Side-chain changes in a minibinder against chorismate lyase

The target is chorismate lyase from Zetaproteobacteria.

Target sequence: MSGILARESWLEAPSWRATDTGQIASDLQCDVLTVTTSLTRFLEKKYQLRLEVFVHEQFIDAPTVVEATLLNIDTSSRCLRRKVSLLFRKESMFDAESVLPLDVLPTTLMAELEAGQRPLANLLSDRGLSLSRTDLSIAHIQGPSIYEHLWARRSVLRSESGATALVTEVFHETFWRKLHYLCQSM

Starting binder sequence: GFTIDFEIDRIVEDKAGDEFHQLTVVYTDDDGEEQTFVVFVPVRINDRADIRATARAYVEILAYT

Backbone model:
């Protein structure tokens, strides 16, 4: 997925629908692509679509220049790279890739740990684990690949503890057909 | 809410020579559904409670996707 991050025309979700690319999306696609909460829980609650996670691989990797820019980290950072597919009845609905910095803690948190000798668990507990999805952007993939003509989105998940992840999702055509079918039976 | 349990599997080294605890983490959501994650925590974080808190932050993000 790093190729599509660098190559494709990414549009910010708040203004995406007004663009030429956003005008070709169905209302269903718009509803799903703009979800800022947990996508999997949204699909479960609205469509009763329970997805299974299949992990293709996960390993320690350096971010690409684009990934480092989106995460606001150095290219020398160490990240967990995790590649998954979300399955329904063994069929892939969408693919996801996460890039999670492994050694990024807020500077103030690290200073408190080093100076005060407080347990990290207490410092993280004080800050809470509230998550937010930021920088949500959408692309219609134009470049030649296995993903050509598919919808994709990217976003940065952030916790108050300072943990972050860049998440990129690419939706297969069968996903949209499945959701359309489920909408008709509701 | 969610809960985790984990085991410290081994220390691994990346290509730059940085060392990490490799963990196997079991994540359990409010419905009792489990997921398993492999995560990496820098070795300078060596107290078990601190390792747990760091792993918790990582898997919360990974499970949210």

All structures and binding changes described here are computational predictions, not experimental observations.

Step 1 changes the binder's isoleucine 61 to tyrosine and leucine 62 to isoleucine. Predicted affinity is much lower, and the starting design remains the incumbent. In the binder's helix, Ile61 lies against the target's Leu100, Leu131, Leu157, Ala163 and Thr164, and Leu62 against Arg82 and Leu100. The variant cannot be placed reliably on the target. Added bulk or altered branching may spoil the fit, but the two effects cannot be separated.

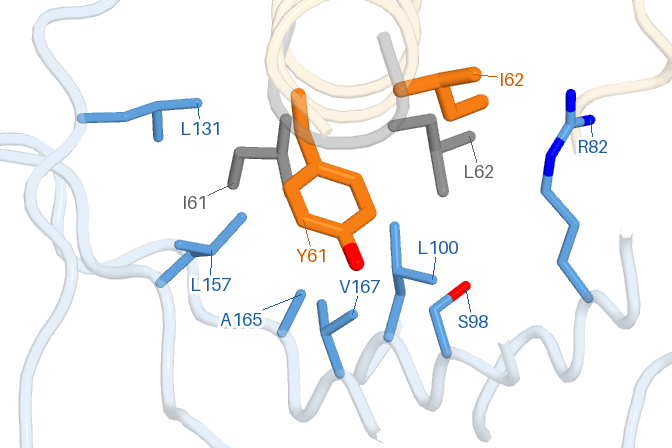
Isoleucine 61 to tyrosine and leucine 62 to isoleucine near the target's Arg82, Leu100 and Leu157, with old side chains gray, new ones orange and target residues blue. Dashes in these pictures mark polar contacts in a single prediction; the discussion ignores those that don't recur across predictions.

Step 2 changes phenylalanine 40 to tyrosine in the binder's third strand. Predicted affinity is higher, and the variant becomes the incumbent. Both rings rest on the target's Ile60, Leu80 and Leu102, a hydrophobic patch suited to an aromatic side chain. The contacts do not show why the hydroxyl helps.

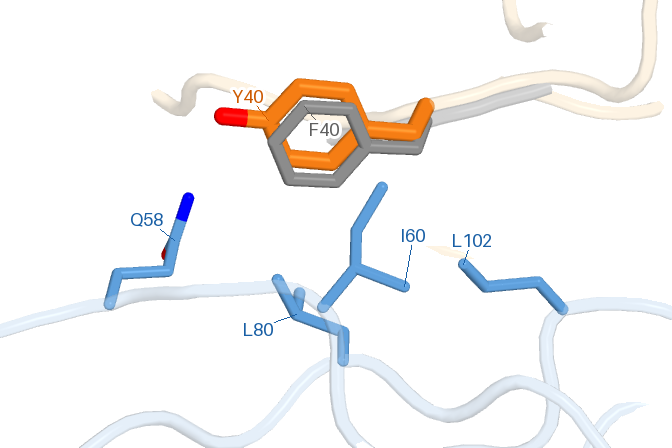
Phenylalanine 40 to tyrosine, with the target's Ile60, Leu80 and Leu102.

Step 3, phenylalanine 37 to aspartate in the same strand, gives much lower predicted affinity and is discarded. The binder's Phe37 packs against the target's Arg82, whereas the aspartate variant has no dependable binding position. Although aspartate could in principle pair with arginine, this site seems to need the ring's broad surface.

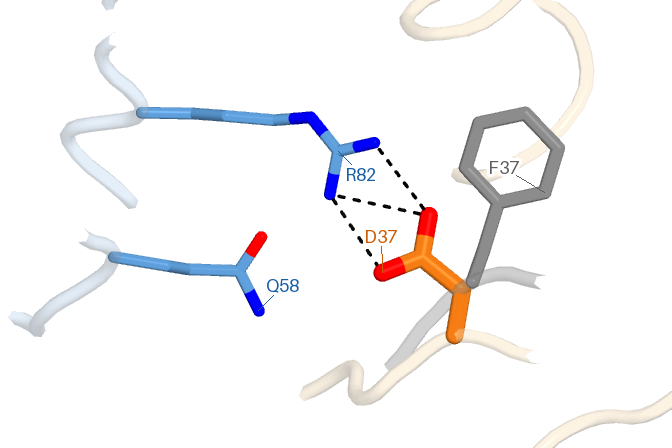
Phenylalanine 37 to aspartate, with the target's Gln58 and Arg82.

Step 4 changes the binder's neighbouring valine 38 to phenylalanine. Predicted affinity is lower, so valine stays. Either residue forms a hydrogen bond through its backbone to the target's Gln58, and the binder's Ile61 gains contact with the target's Ala165. The ring finds no partner of its own, but the contacts do not explain the decline.

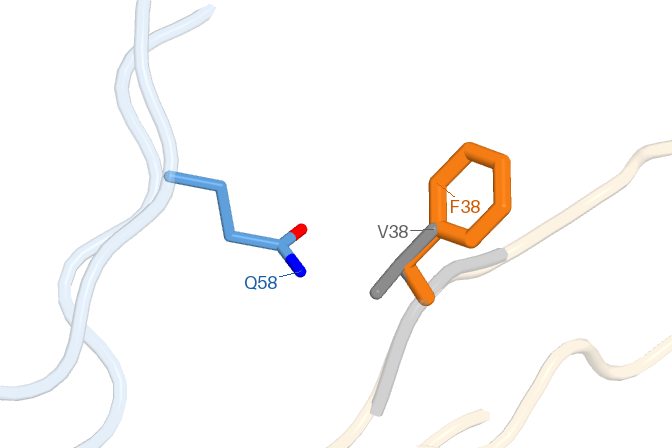
Valine 38 to phenylalanine, with the target's Gln58.

In step 5, aspartate 18 to arginine in the binder's second strand, predicted affinity is higher, and the change is carried forward. Arg18 keeps the contact with the target's Arg78 and adds a salt bridge to its Asp103, while the binder's Ala16 also comes to rest on Arg78. Replacing a negative charge with a positive one near Asp103 plausibly accounts for the gain.

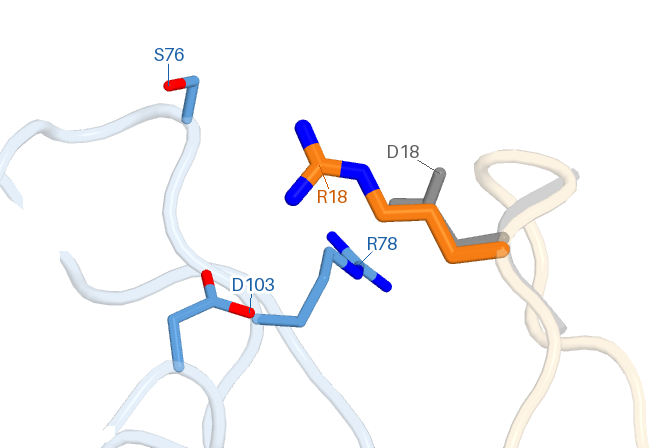
Aspartate 18 to arginine, with the target's Ser76, Arg78 and Asp103.

Step 6 changes threonine 54 to serine and tyrosine 58 to glutamine in the binder's helix. Predicted affinity is much lower, and neither is kept. Position 54 only grazes the target in either form. Tyr58, however, covers the target's Leu100, Leu102 and Val104 and hydrogen-bonds to the Leu102 backbone, while glutamine retains only Leu100. The binder's Ala16 also leaves the target's Arg78. Losing the ring is the likelier cause, though this step does not isolate it.

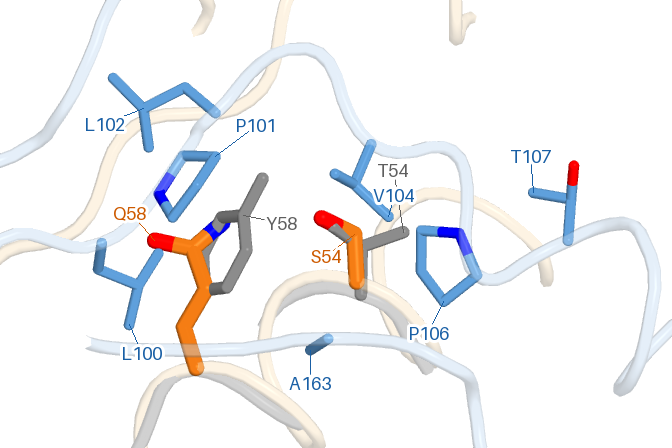
Threonine 54 to serine and tyrosine 58 to glutamine, with the target's Leu100, Leu102, Val104 and Pro106.

Step 7 combines aspartate 31 to isoleucine, in a binder loop, with tyrosine 40 to phenylalanine. The incumbent stands, as predicted affinity is much lower. Ile31 gives up the salt bridge to the target's Arg41, and Phe40 here misses the target's Leu102. Nearby, the target's Arg78 loses the binder's Ala16 and sits close to the like charge of the binder's Arg18. Step 2 suggests that the reversion contributes, but the cost of the lost bridge is unresolved.

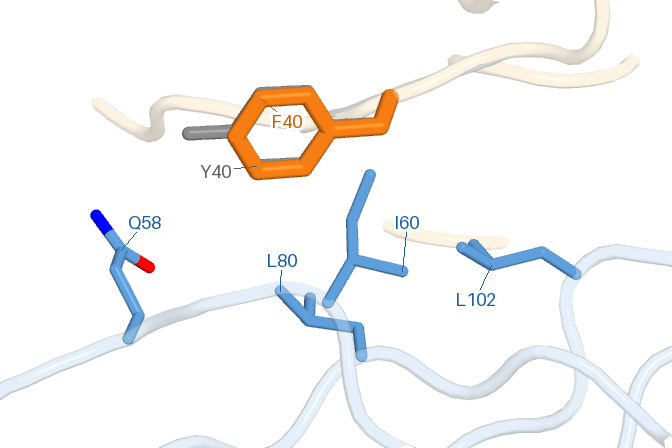
Tyrosine 40 to phenylalanine, with the target's Ile60, Leu80 and Leu102.

Step 8 changes the binder's tyrosine 58 to valine. Predicted affinity is much lower, and tyrosine is retained. No trustworthy complex emerges. Valine is hydrophobic but probably too short to span the target's Leu100, Leu102 and Val104, and it has no hydroxyl for the Leu102 backbone. Together with step 6, this suggests that the site needs tyrosine's reach and hydrogen bonding.

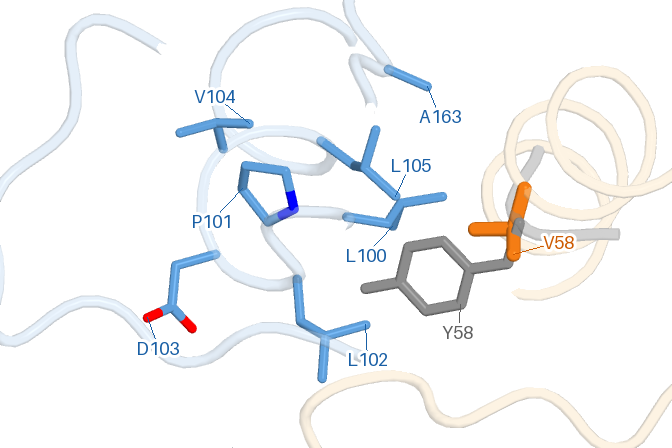
Tyrosine 58 to valine, with the target's Leu100, Leu102 and Val104.

With step 9, threonine 65 to glutamine at the binder's C-terminus, predicted affinity is essentially unchanged, and the change is not adopted. Threonine only brushes the target. Glutamine packs against the target's Val167 and hydrogen-bonds to Ser98 and, through its own backbone, to Thr40. These bonds may merely replace bonds to water.

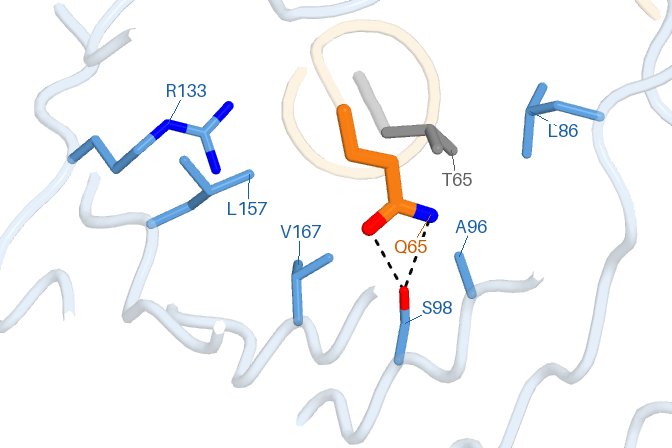
Threonine 65 to glutamine, with the target's Ser98 and Val167.

Step 10 changes glutamate 33 to methionine in the binder's third strand. Predicted affinity is about the same, and the incumbent stays. Glutamate is in marginal contact with the target's Arg50 and methionine has no lasting contact, so little appears to be at stake.

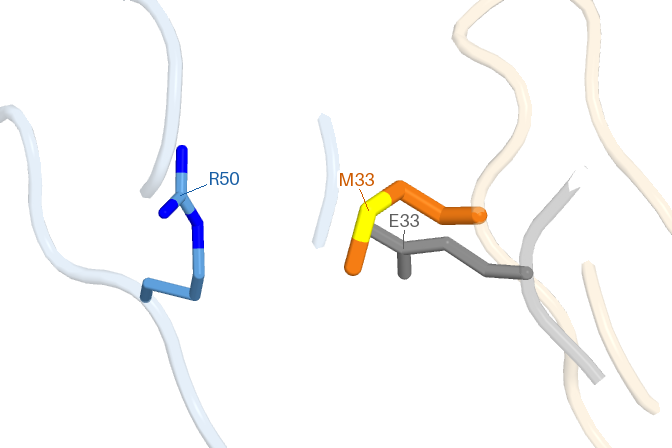
Glutamate 33 to methionine, with the target's Arg50.

Step 11, tyrosine 64 to phenylalanine at the end of the binder's helix, leaves predicted affinity level and is not kept. Both rings contact the target's Thr37, Ser38, Leu131 and Leu157, and phenylalanine adds Arg133. The hydrogen bond from the binder's backbone to Ser38 survives, while the one to the Ser38 backbone disappears. The hydroxyl therefore seems dispensable.

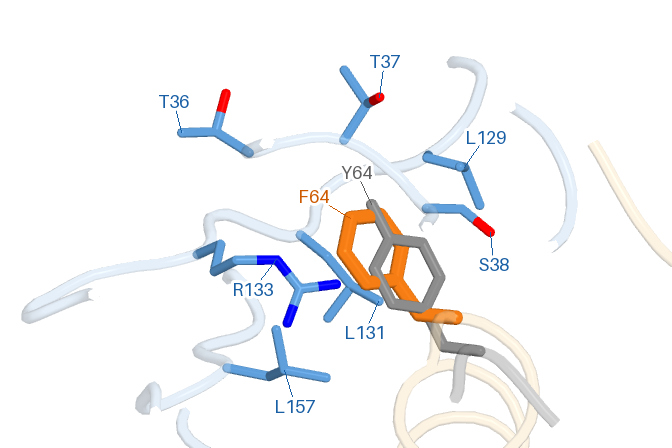
Tyrosine 64 to phenylalanine, with the target's Thr37, Ser38, Leu131, Arg133 and Leu157.

Step 12 changes glutamate 60 to alanine in the binder's helix. Predicted affinity is higher, making this the new incumbent. Glutamate hydrogen-bonds to the target's Ser130 and packs against Leu131, which alanine scarcely reaches. The binder's Tyr64 also loses its bond to the target's Ser38 backbone. These losses do not explain a gain; possibly alanine stabilizes the helix or avoids holding a charge against a leucine.

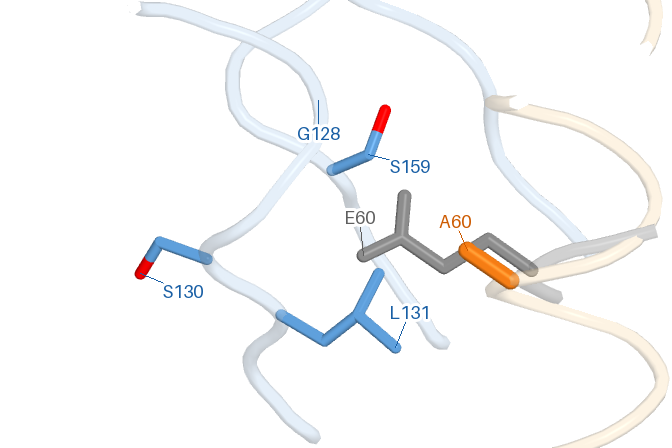
Glutamate 60 to alanine, with the target's Ser130 and Leu131.

Step 13 changes the binder's tyrosine 64 to glutamine. Predicted affinity is much lower, and the variant is dropped. Glutamine still meets the target's Leu131 and Leu157 but loses Thr37 and Ser38, including the remaining hydrogen bond. The binder's Ala16 again leaves the target's Arg78. Since phenylalanine is tolerated, the aromatic ring is probably what matters.

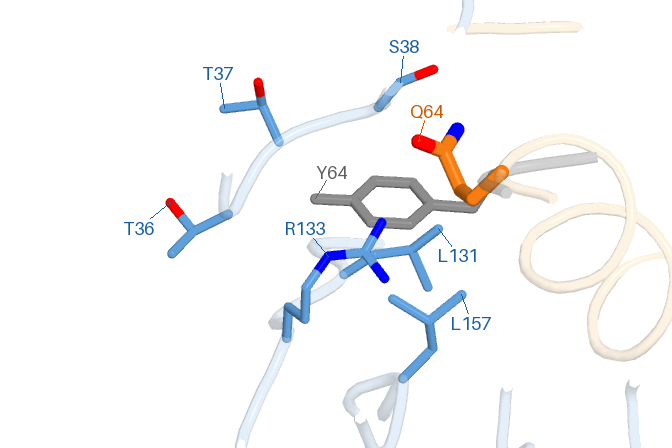
Tyrosine 64 to glutamine, with the target's Thr37, Ser38, Leu131 and Leu157.

For step 14, the binder's tyrosine 40 to glutamate and isoleucine 61 to alanine, predicted affinity is much lower, and both are rejected. The binding position becomes uncertain. Glutamate would bring a charge to the target's Ile60, Leu80 and Leu102, and alanine would leave a gap beside Leu157, Ala163 and Thr164. Either could be responsible.

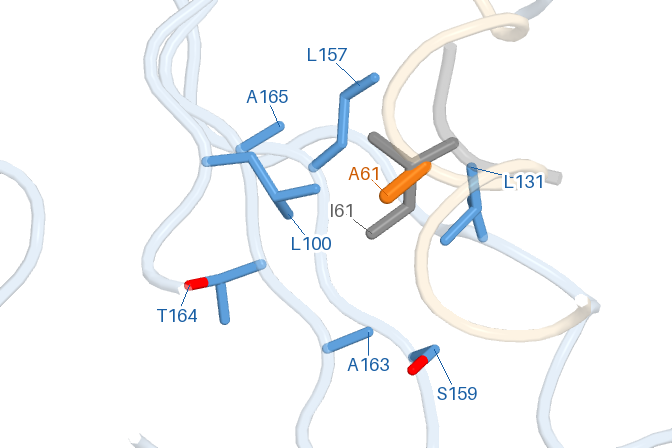
Isoleucine 61 to alanine, with the target's Leu157, Ala163 and Thr164.

Step 15 changes aspartate 14 to asparagine in the binder's first strand. Predicted affinity is much lower, so aspartate remains. Asp14 forms a salt bridge with the target's Arg78 and touches its Ile60. Asparagine merely lies against Arg78, which also loses the binder's Ala16. Because the two side chains are nearly the same shape, the missing charge is the likely cause.

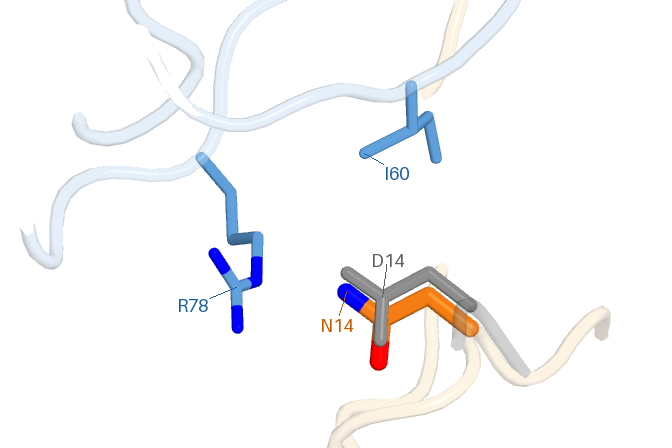
Aspartate 14 to asparagine, with the target's Ile60 and Arg78.

Step 16 changes the binder's arginine 18 to lysine and tyrosine 64 to tryptophan. Predicted affinity is higher, and both enter the incumbent. Lysine stays against the target's Arg78 but lacks arginine's salt bridge to Asp103 and hydrogen bond to the Ser76 backbone. Tryptophan keeps the packing on the target's Thr37, Ser38, Leu131 and Leu157 and adds Ser132, though the hydrogen bond to Ser38 is gone. The larger ring may help, but neither change is tested alone. The Asp103 bridge itself appears not to be essential.

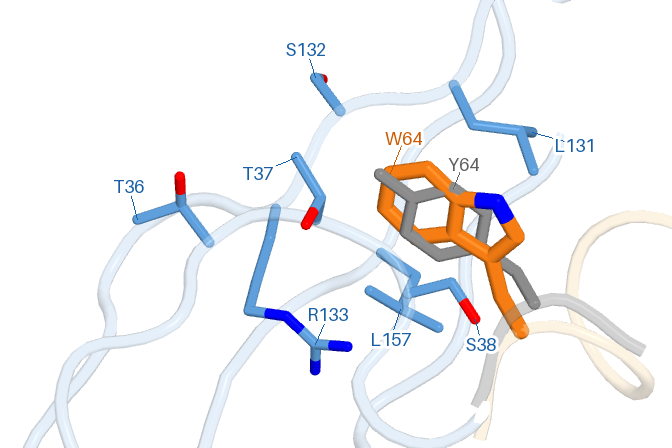
Tyrosine 64 to tryptophan, with the target's Thr37, Ser38, Leu131, Ser132 and Leu157.

Step 17, alanine 16 to arginine in a binder loop, gives lower predicted affinity and is set aside. Both residues contact the target's Arg78. The new arginine hydrogen-bonds to the target's Ser76 backbone, and the binder's Asp14 gains packing on Arg78, but two positive charges now sit together. Their repulsion probably outweighs the additions.

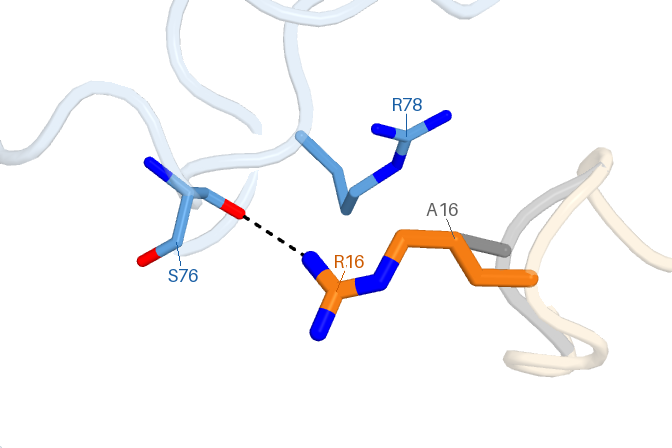
Alanine 16 to arginine, with the target's Ser76 and Arg78.

Step 18 changes glutamine 35 to glutamate in the binder's third strand. Predicted affinity shows no real change, and the incumbent is retained. Glutamine only skims the target's Val53, whereas glutamate forms a salt bridge with Arg82. Another bridge appears between the binder's Arg52 and the target's Asp126. Such pairs may gain little if they remain exposed to water.

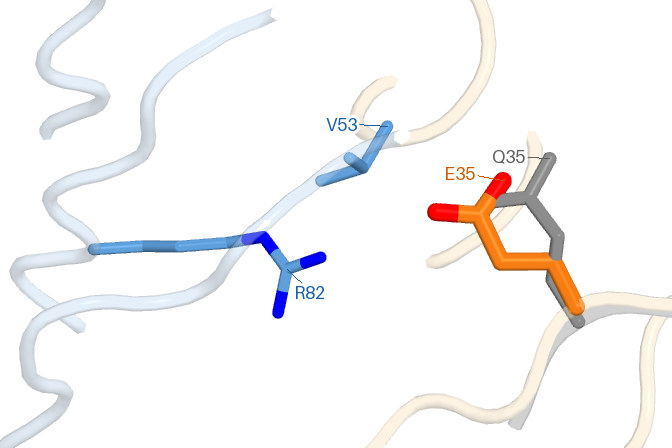
Glutamine 35 to glutamate, with the target's Val53 and Arg82.

The best design is the incumbent from step 16. It differs from the start by Lys18, Tyr40, Ala60 and Trp64, and has much higher predicted affinity and a confidently modelled interface.

Final binder sequence: GFTIDFEIDRIVEDKAGKEFHQLTVVYTDDDGEEQTFVVYVPVRINDRADIRATARAYVAILAWT

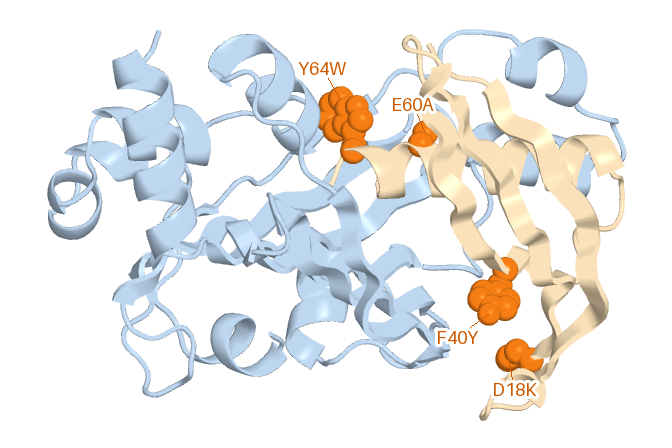
The final complex, with the target pale blue, the binder pale orange and the side chains that differ from the start as orange spheres.

The predictions favor a binder that covers the target's hydrophobic patches with aromatic rings: Tyr40 on Ile60, Leu80 and Leu102; Tyr58 on Leu100 and Leu102, with a hydrogen bond to the latter's backbone; and a ring at position 64, tryptophan in the best design, between Thr37, Ser38, Leu131 and Leu157. The binder's Ile61 and Leu62 complete this packing, although they are varied only in paired changes. The target's Arg82 is best met by a ring at binder position 37, and its Arg78 by a negative charge at 14. Binder position 18 does better with a basic residue than with aspartate, and position 60 with alanine than with glutamate.

The predictions disfavor replacing the binder's interface rings with smaller aliphatic, polar or acidic side chains, neutralizing Asp14, or placing arginine at 16 or phenylalanine at 38. New polar contacts at binder positions 35 and 65 bring no predicted benefit.